The target is a bacterial C_GCAxxG_C_C family protein.

Target sequence: MKFDHTEKAVSLFTQGYNCAQSVFVAFSDVTGMDEELAKRLSSSFGAGMGRMREVCGACSGMFMVAGILYGQGTELDDNLKAAHYQRIQYLAEKFRKAHEAIICRDLLKGLAVTSTPTPEKRTEQYYRVRPCVKFVKTAAEILDRYFKDNPPVR

Starting minibinder sequence: PDWEKIFKMSDDEFKEWVEKFAGGKEEVIKIGNLAFNKLKENVEDEEDDIEMRANVVDIVEFFLEKLQ

This is the structural model for those sequences.
Amino acid sequence: MKFDHTEKAVSLFTQGYNCAQSVFVAFSDVTGMDEELAKRLSSSFGAGMGRMREVCGACSGMFMVAGILYGQGTELDDNLKAAHYQRIQYLAEKFRKAHEAIICRDLLKGLAVTSTPTPEKRTEQYYRVRPCVKFVKTAAEILDRYFKDNPPVR
Amino acid sequence: PDWEKIFKMSDDEFKEWVEKFAGGKEEVIKIGNLAFNKLKENVEDEEDDIEMRANVVDIVEFFLEKLQ
Repeated sequence: MKFDHTEKAVSLFTQGYNCAQSVFVAFSDVTGMDEELAKRLSSSFGAGMGRMREVCGACSGMFMVAGILYGQGTELDDNLKAAHYQRIQYLAEKFRKAHEAIICRDLLKGLAVTSTPTPEKRTEQYYRVRPCVKFVKTAAEILDRYFKDNPPVR
Repeated sequence: PDWEKIFKMSDDEFKEWVEKFAGGKEEVIKIGNLAFNKLKENVEDEEDDIEMRANVVDIVEFFLEKLQ
């Protein structure tokens, strides 16, 4: 069983998959999910949920993996639900400490960009740009560590 | 890296810069070219182009570390 999925996640991104697909599909060996289904399910969450720049796709992919491994399925138990939400908050906080945010439009890059350009003014302004692959790598690292420290119950 | 310079290069200049950044390592150069070709397909404006180039640089850096 693998405890380092960063190379596969970055390789998937290099092949043109979005950041949510890259993270989610990279962990198919531990989730057991069919890769085609994983690609389709996760496809909606790239570019901060279909280019809305909301939750980072790498985070969404990380949360989907955690959902399969640790999430509540059929049993409706409020304690299991709360425990899983605390797990998600923990994973999100690890990502936030590495990159200062989990929302796509809030994630920082080395160039500062004004937030209100019209299309014809974009060439005169700096953009806040974050390379998604750095987030893909971080999400995979967080999951690998968490999985190693917290083996899921079969 | 000098991000302002990287973001203003032509595509040909950027590919040459990436090749030097990859340290002449053939496998890493191939990965960089694949990344550029694939990610460029989704570039519609300057912001997309900046994101594409930043991703290519980070991909190359990642594989330089993994394939040493």

Every structure and binding outcome here is predicted by computation rather than measured.

Our first candidate is E46R+I59S, and here's the deal: it is predicted to bind worse than the start. Binder I59, on helix 4, rests against target F13, T14 and V133. Serine only grazes that patch, while position 46 has little contact to lose. The missing hydrophobic bulk is the likelier cause.

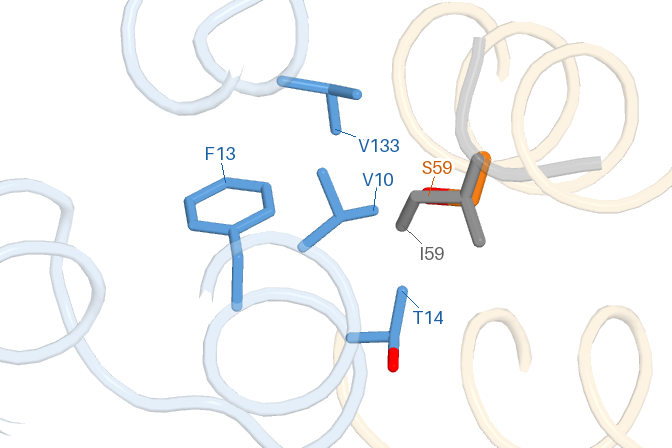
I59S beside target V10, F13, T14 and V133, with the old side chain gray, the new one orange and target residues blue. These views use one predicted model apiece and draw its polar contacts as dashes; a bond that most other predictions lack is treated as absent in the text.

E51Q+K66R: predicted binding improves over the start. Binder E51 only brushes target V129, whereas glutamine, whose amide can donate a hydrogen bond, engages the backbone of target R130. Position 66 keeps its salt bridge to target D4, so the new bond is a plausible explanation. We carry both changes forward.

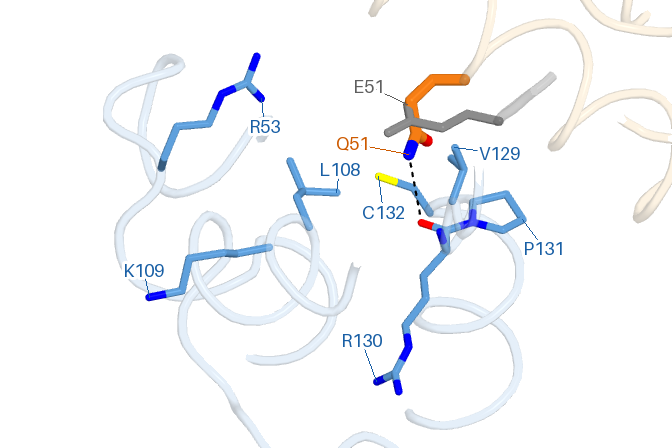
E51Q near target V129, R130, P131 and C132.

Under E47N+D48E+D58F, modelled binding is far worse than for the best design so far. Beforehand, binder D48 pairs with target R51, D58 lies against target P131 and V133 and pairs with K134, and binder E47 has no lasting contact. The candidate cannot be placed reliably, so we cannot assign blame.

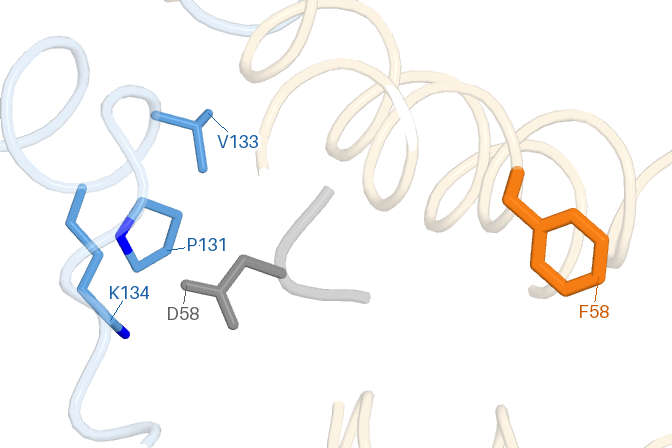
D58F laid onto the earlier design's pose, with target P131, V133 and K134.

For E44S+I50Q, the prediction is severely impaired binding. Binder position 50 loses its packing against target V129, loop residue 44 loses a faint touch on target R51, and the binder shifts. Perhaps glutamine offers nothing to replace the isoleucine's contact.

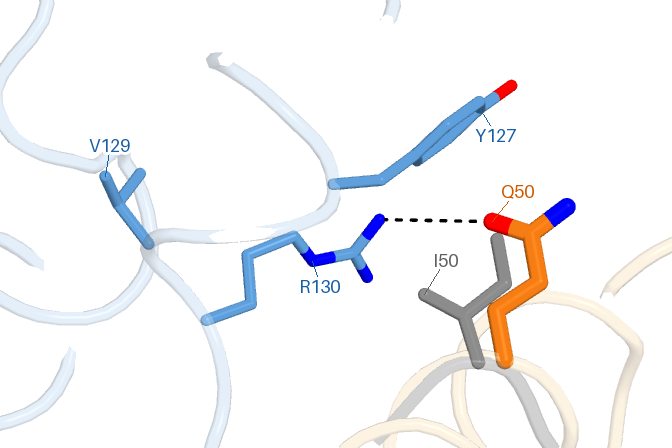
I50Q with target Y127, V129 and R130.

Binding after L39F+R66K is expected to be worse than that of the best design so far. On binder helix 3, F39 reaches target T14 as well as F13. Binder K66 keeps the bridge to target D4 and adds a hydrogen bond to T6. However, binder D58 comes off target P131, which may offset those gains.

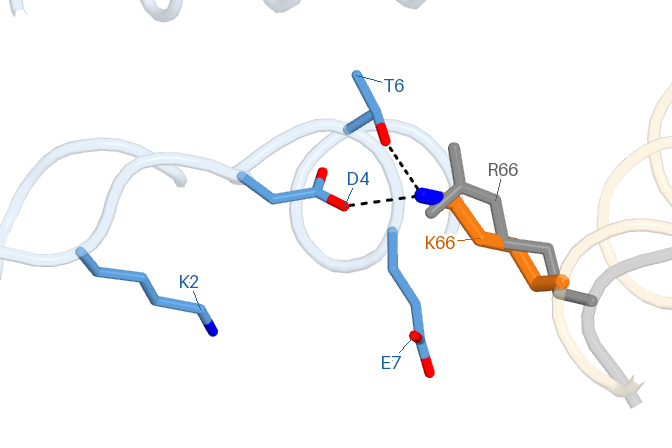
R66K among target K2, D4, T6 and E7.

Here's the story with L39F+D48E: it is predicted to bind worse. Binder E48 preserves the bridge to target R51, and F39 again adds target T14, which binder L34 now leaves. Both candidates carrying F39 fall behind, hinting that the ring fits less well than leucine.

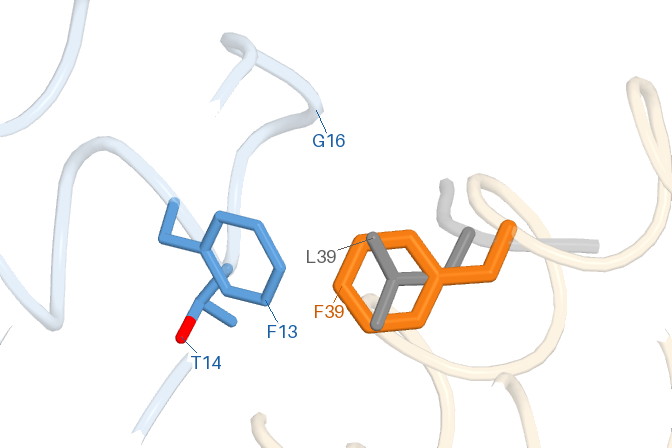
L39F beside target F13, T14 and G16.

K8E+Q51R: computed binding deteriorates. Binder E8 gains contact with target R122, but arginine at binder position 51 gives up the hydrogen bond to the target's R130 backbone and merely skims that loop. This fits a preference for glutamine there.

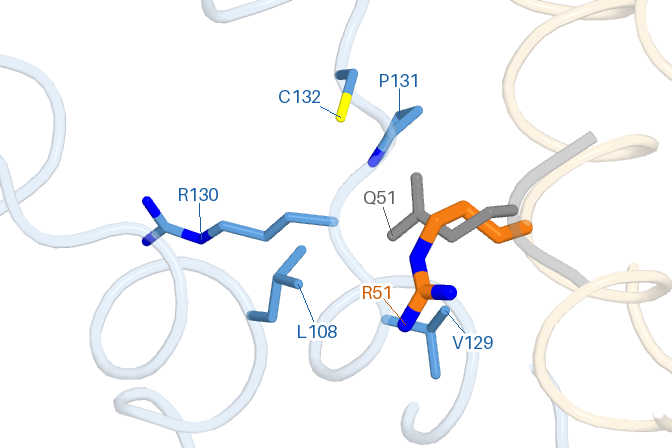
Q51R near target L108, V129, R130 and P131.

Under P1Q+I50R+D58F, predicted binding is better. Binder F58 trades a salt bridge for packing against target V133, K134 and K137, where the lysines' long carbon chains may suit an aromatic ring. Neither Q1 nor R50 of the binder holds a steady contact. All three changes go forward, including D58F, which fared badly in different company.

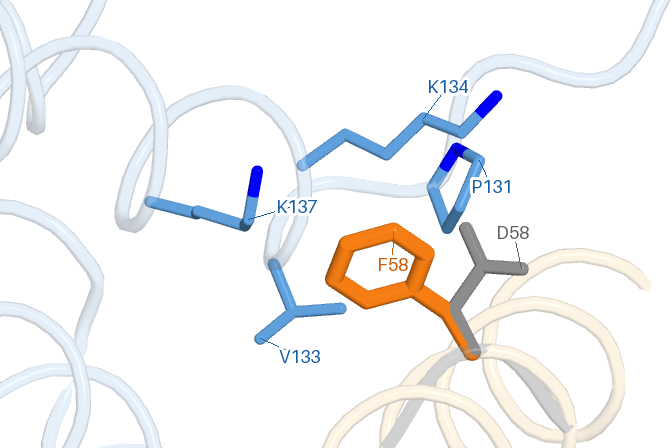
D58F with target P131, V133, K134 and K137.

For E4D+K38H, the prediction is essentially unaltered binding. Binder D4 gains a salt bridge to target R122 and a hydrogen bond to Y127. Binder H38 bonds to the backbone of target Q15, where lysine only packed. Binder F7 loses target V129, possibly cancelling the benefit, and neither change is kept.

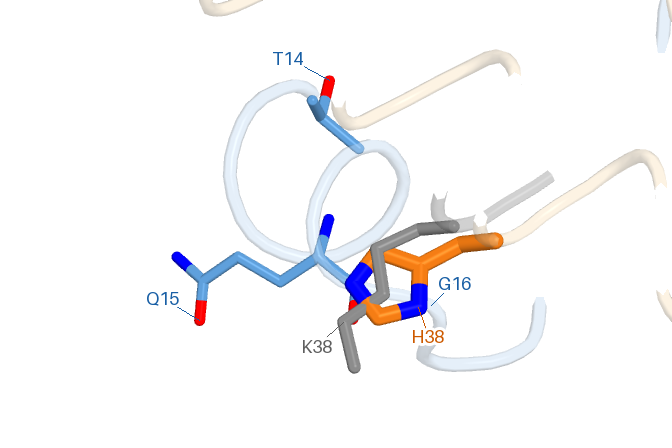
K38H beside target T14, Q15 and G16.

Modelled binding after R50I+R66K is far worse than that of the best design so far. Binder R50 had no stable contact, R66 bridged to target D4, and the candidate has no trustworthy placement. The contacts don't explain so large a drop.

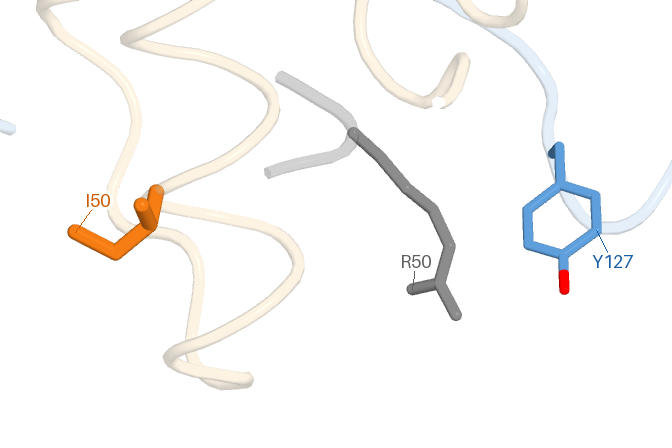
R50I laid onto the earlier design's pose, with target Y127.

So what about E4G+I31H? It is predicted to bind about the same. Binder position 4 has no persistent contact either way, and histidine at 31 grazes target T14 just as isoleucine does. Both positions seem peripheral in this design, and we keep neither change.

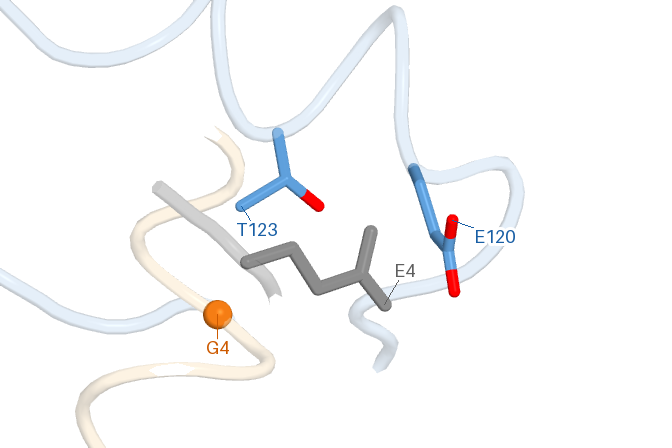
E4G with target E120 and T123.

N55D+R66K: computed binding holds steady. Like asparagine, binder D55 hydrogen-bonds to the backbone of target C132 and V133, presumably because both offer an oxygen at the same reach. Binder K66 retains the bridge to target D4. Neither change is adopted, but tolerance of K66 here points suspicion at R50I in the earlier pairing.

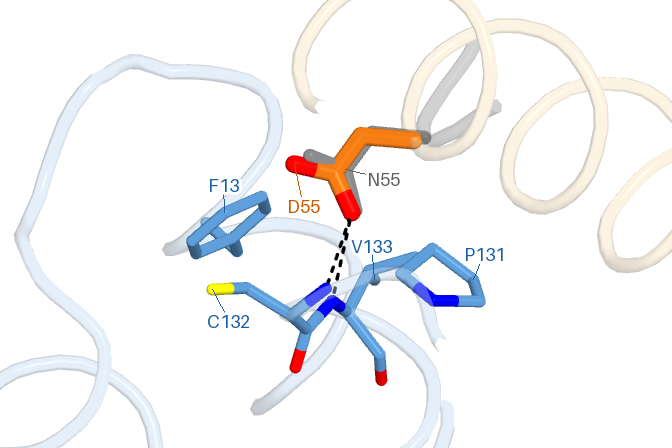
N55D against target F13, P131, C132 and V133.

Under W3E+R50F, expected binding is worse. Binder W3, on helix 1, leans on target V129, and glutamate loses that contact. Binder F50 picks up the same valine, apparently without making up for the tryptophan, the arginine or both.

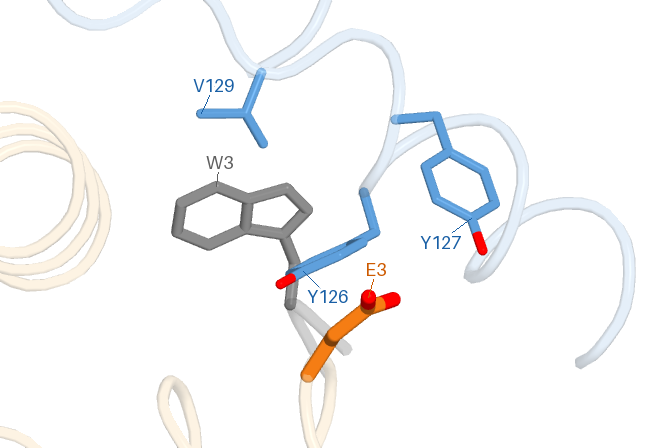
W3E near target Y126, Y127 and V129.

For D48E+D49E, the prediction is improved binding. Binder D48 has no steady partner at this stage, while glutamate, one carbon longer, bridges to both target R51 and R53. Binder W3 and E4 also gain target Y127, and binder N42 makes a backbone hydrogen bond to target R51. Position 49 stays out of contact, so the reach of E48 is the likelier contributor. Both changes are kept.

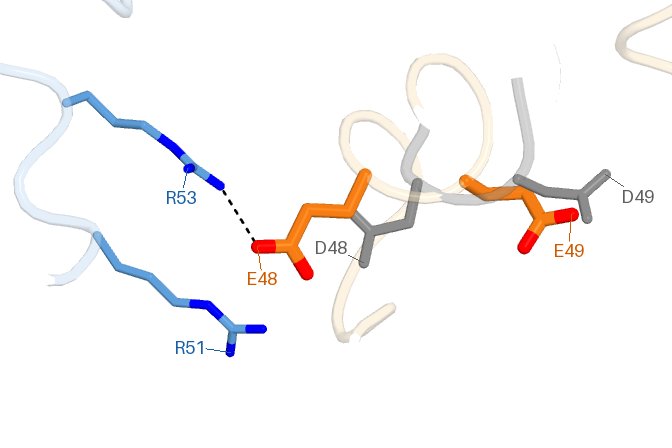
D48E+D49E with target R51 and R53.

Binding after L34K+R50K is predicted to be far worse than that of the best design so far. By now binder R50 packs against target Y126 and hydrogen-bonds to it; lysine does neither. Binder position 34 also swaps target T14 for Q15. Either loss could matter, and keeping a positive charge at 50 does not preserve its contacts.

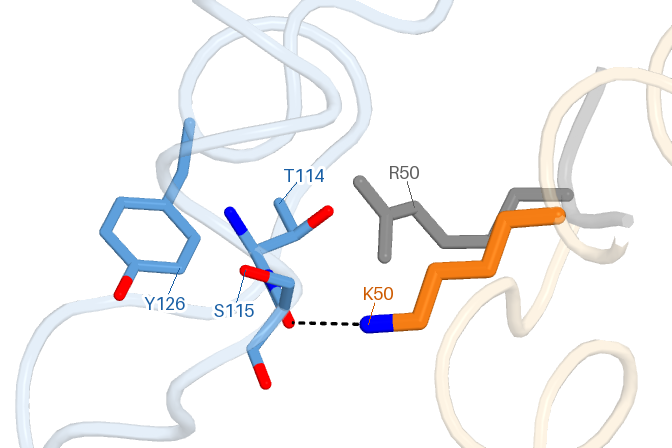
R50K near target T114, S115 and Y126.

Here's the deal with Q51W+F58W: it is expected to bind far worse. Binder W51 lies against target L108 and V129, sacrificing glutamine's bonds to the backbone of target R130 and C132. Binder W58 loses target K137, and binder R50 loses its bond to target Y126. The larger rings may disturb the surrounding fit.

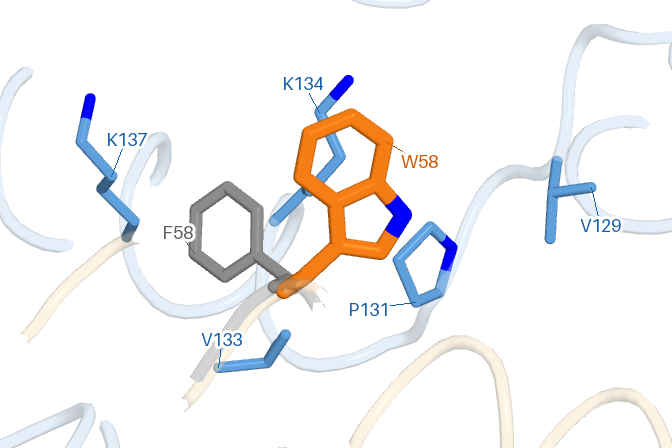
F58W among target P131, V133, K134 and K137.

F7L+Q51L+N55S: modelled binding deteriorates sharply. Binder L7 lacks phenylalanine's contacts with target Y127 and V129. Binder L51 finds target L108 and L111, but its side chain cannot hydrogen-bond, and binder S55 seems too short to reach properly. Both positions lose their bonds to the target backbone, probably a major cost.

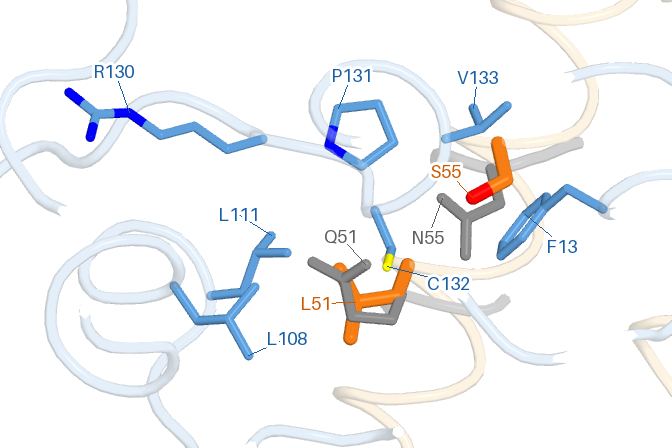
Q51L+N55S with target F13, L108, L111, R130, C132 and V133.

Under W3Y+E48D+A54I, predicted binding is far worse. Binder Y3 loses tryptophan's hold on target Y127 and V129, and the shorter D48 drops the bridges to target R51 and R53. Binder N42 and E44 also let go of target R51. Binder I54 adds target V129 to its P131 contact, apparently too little compensation.

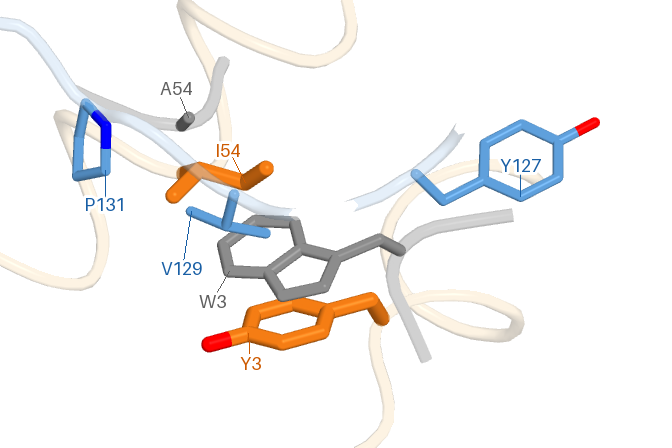
A54I+W3Y beside target Y127, V129 and P131.

The best design overall therefore carries P1Q+D48E+D49E+I50R+E51Q+D58F+K66R. It has a confidently modelled interface and is predicted to bind far better than the start.

Final sequence: QDWEKIFKMSDDEFKEWVEKFAGGKEEVIKIGNLAFNKLKENVEDEEEERQMRANVVFIVEFFLERLQ

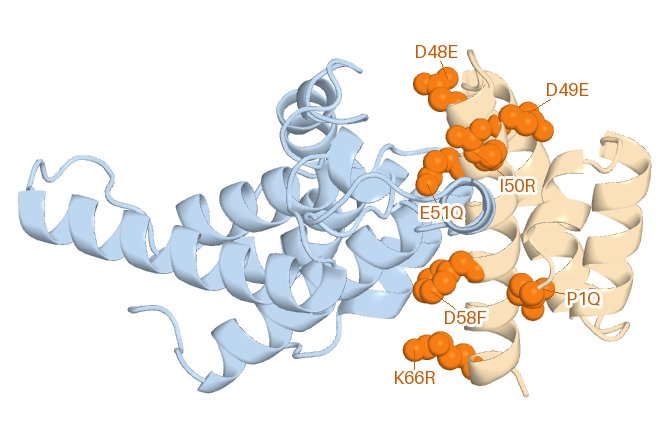
The whole final complex, with the target pale blue, the binder pale orange and side chains that differ from the start as orange spheres.

So what does this target want? The changes came in groups, so individual preferences are inferences. Along binder helix 4, the predictions favor polar side chains that reach the backbone of target R130, C132 and V133: glutamine at 51, and asparagine or aspartate at 55. Beside them they favor hydrophobic packing, with binder F58 against target V133, K134 and K137, and binder I59 against target T14 and V133. Binder F62 and F63, never varied, cover target E7 and V10.

The predictions also favor glutamate at binder 48, long enough to reach target R51 and R53, and arginine at binder 50, against target Y126. On the other helices, they favor the binder's aromatic W3 and F7 over target Y127 and V129, and leucines at binder 34 and 39 against target T14 and F13.

They argue against shrinking binder positions 55 or 59 to serine, putting arginine or a hydrophobic residue at 51, replacing W3 or R50, and enlarging L39 or F58. Above all, avoid trading hydrogen bonds to the target backbone for extra packing, since each candidate that makes that trade is predicted to bind far worse.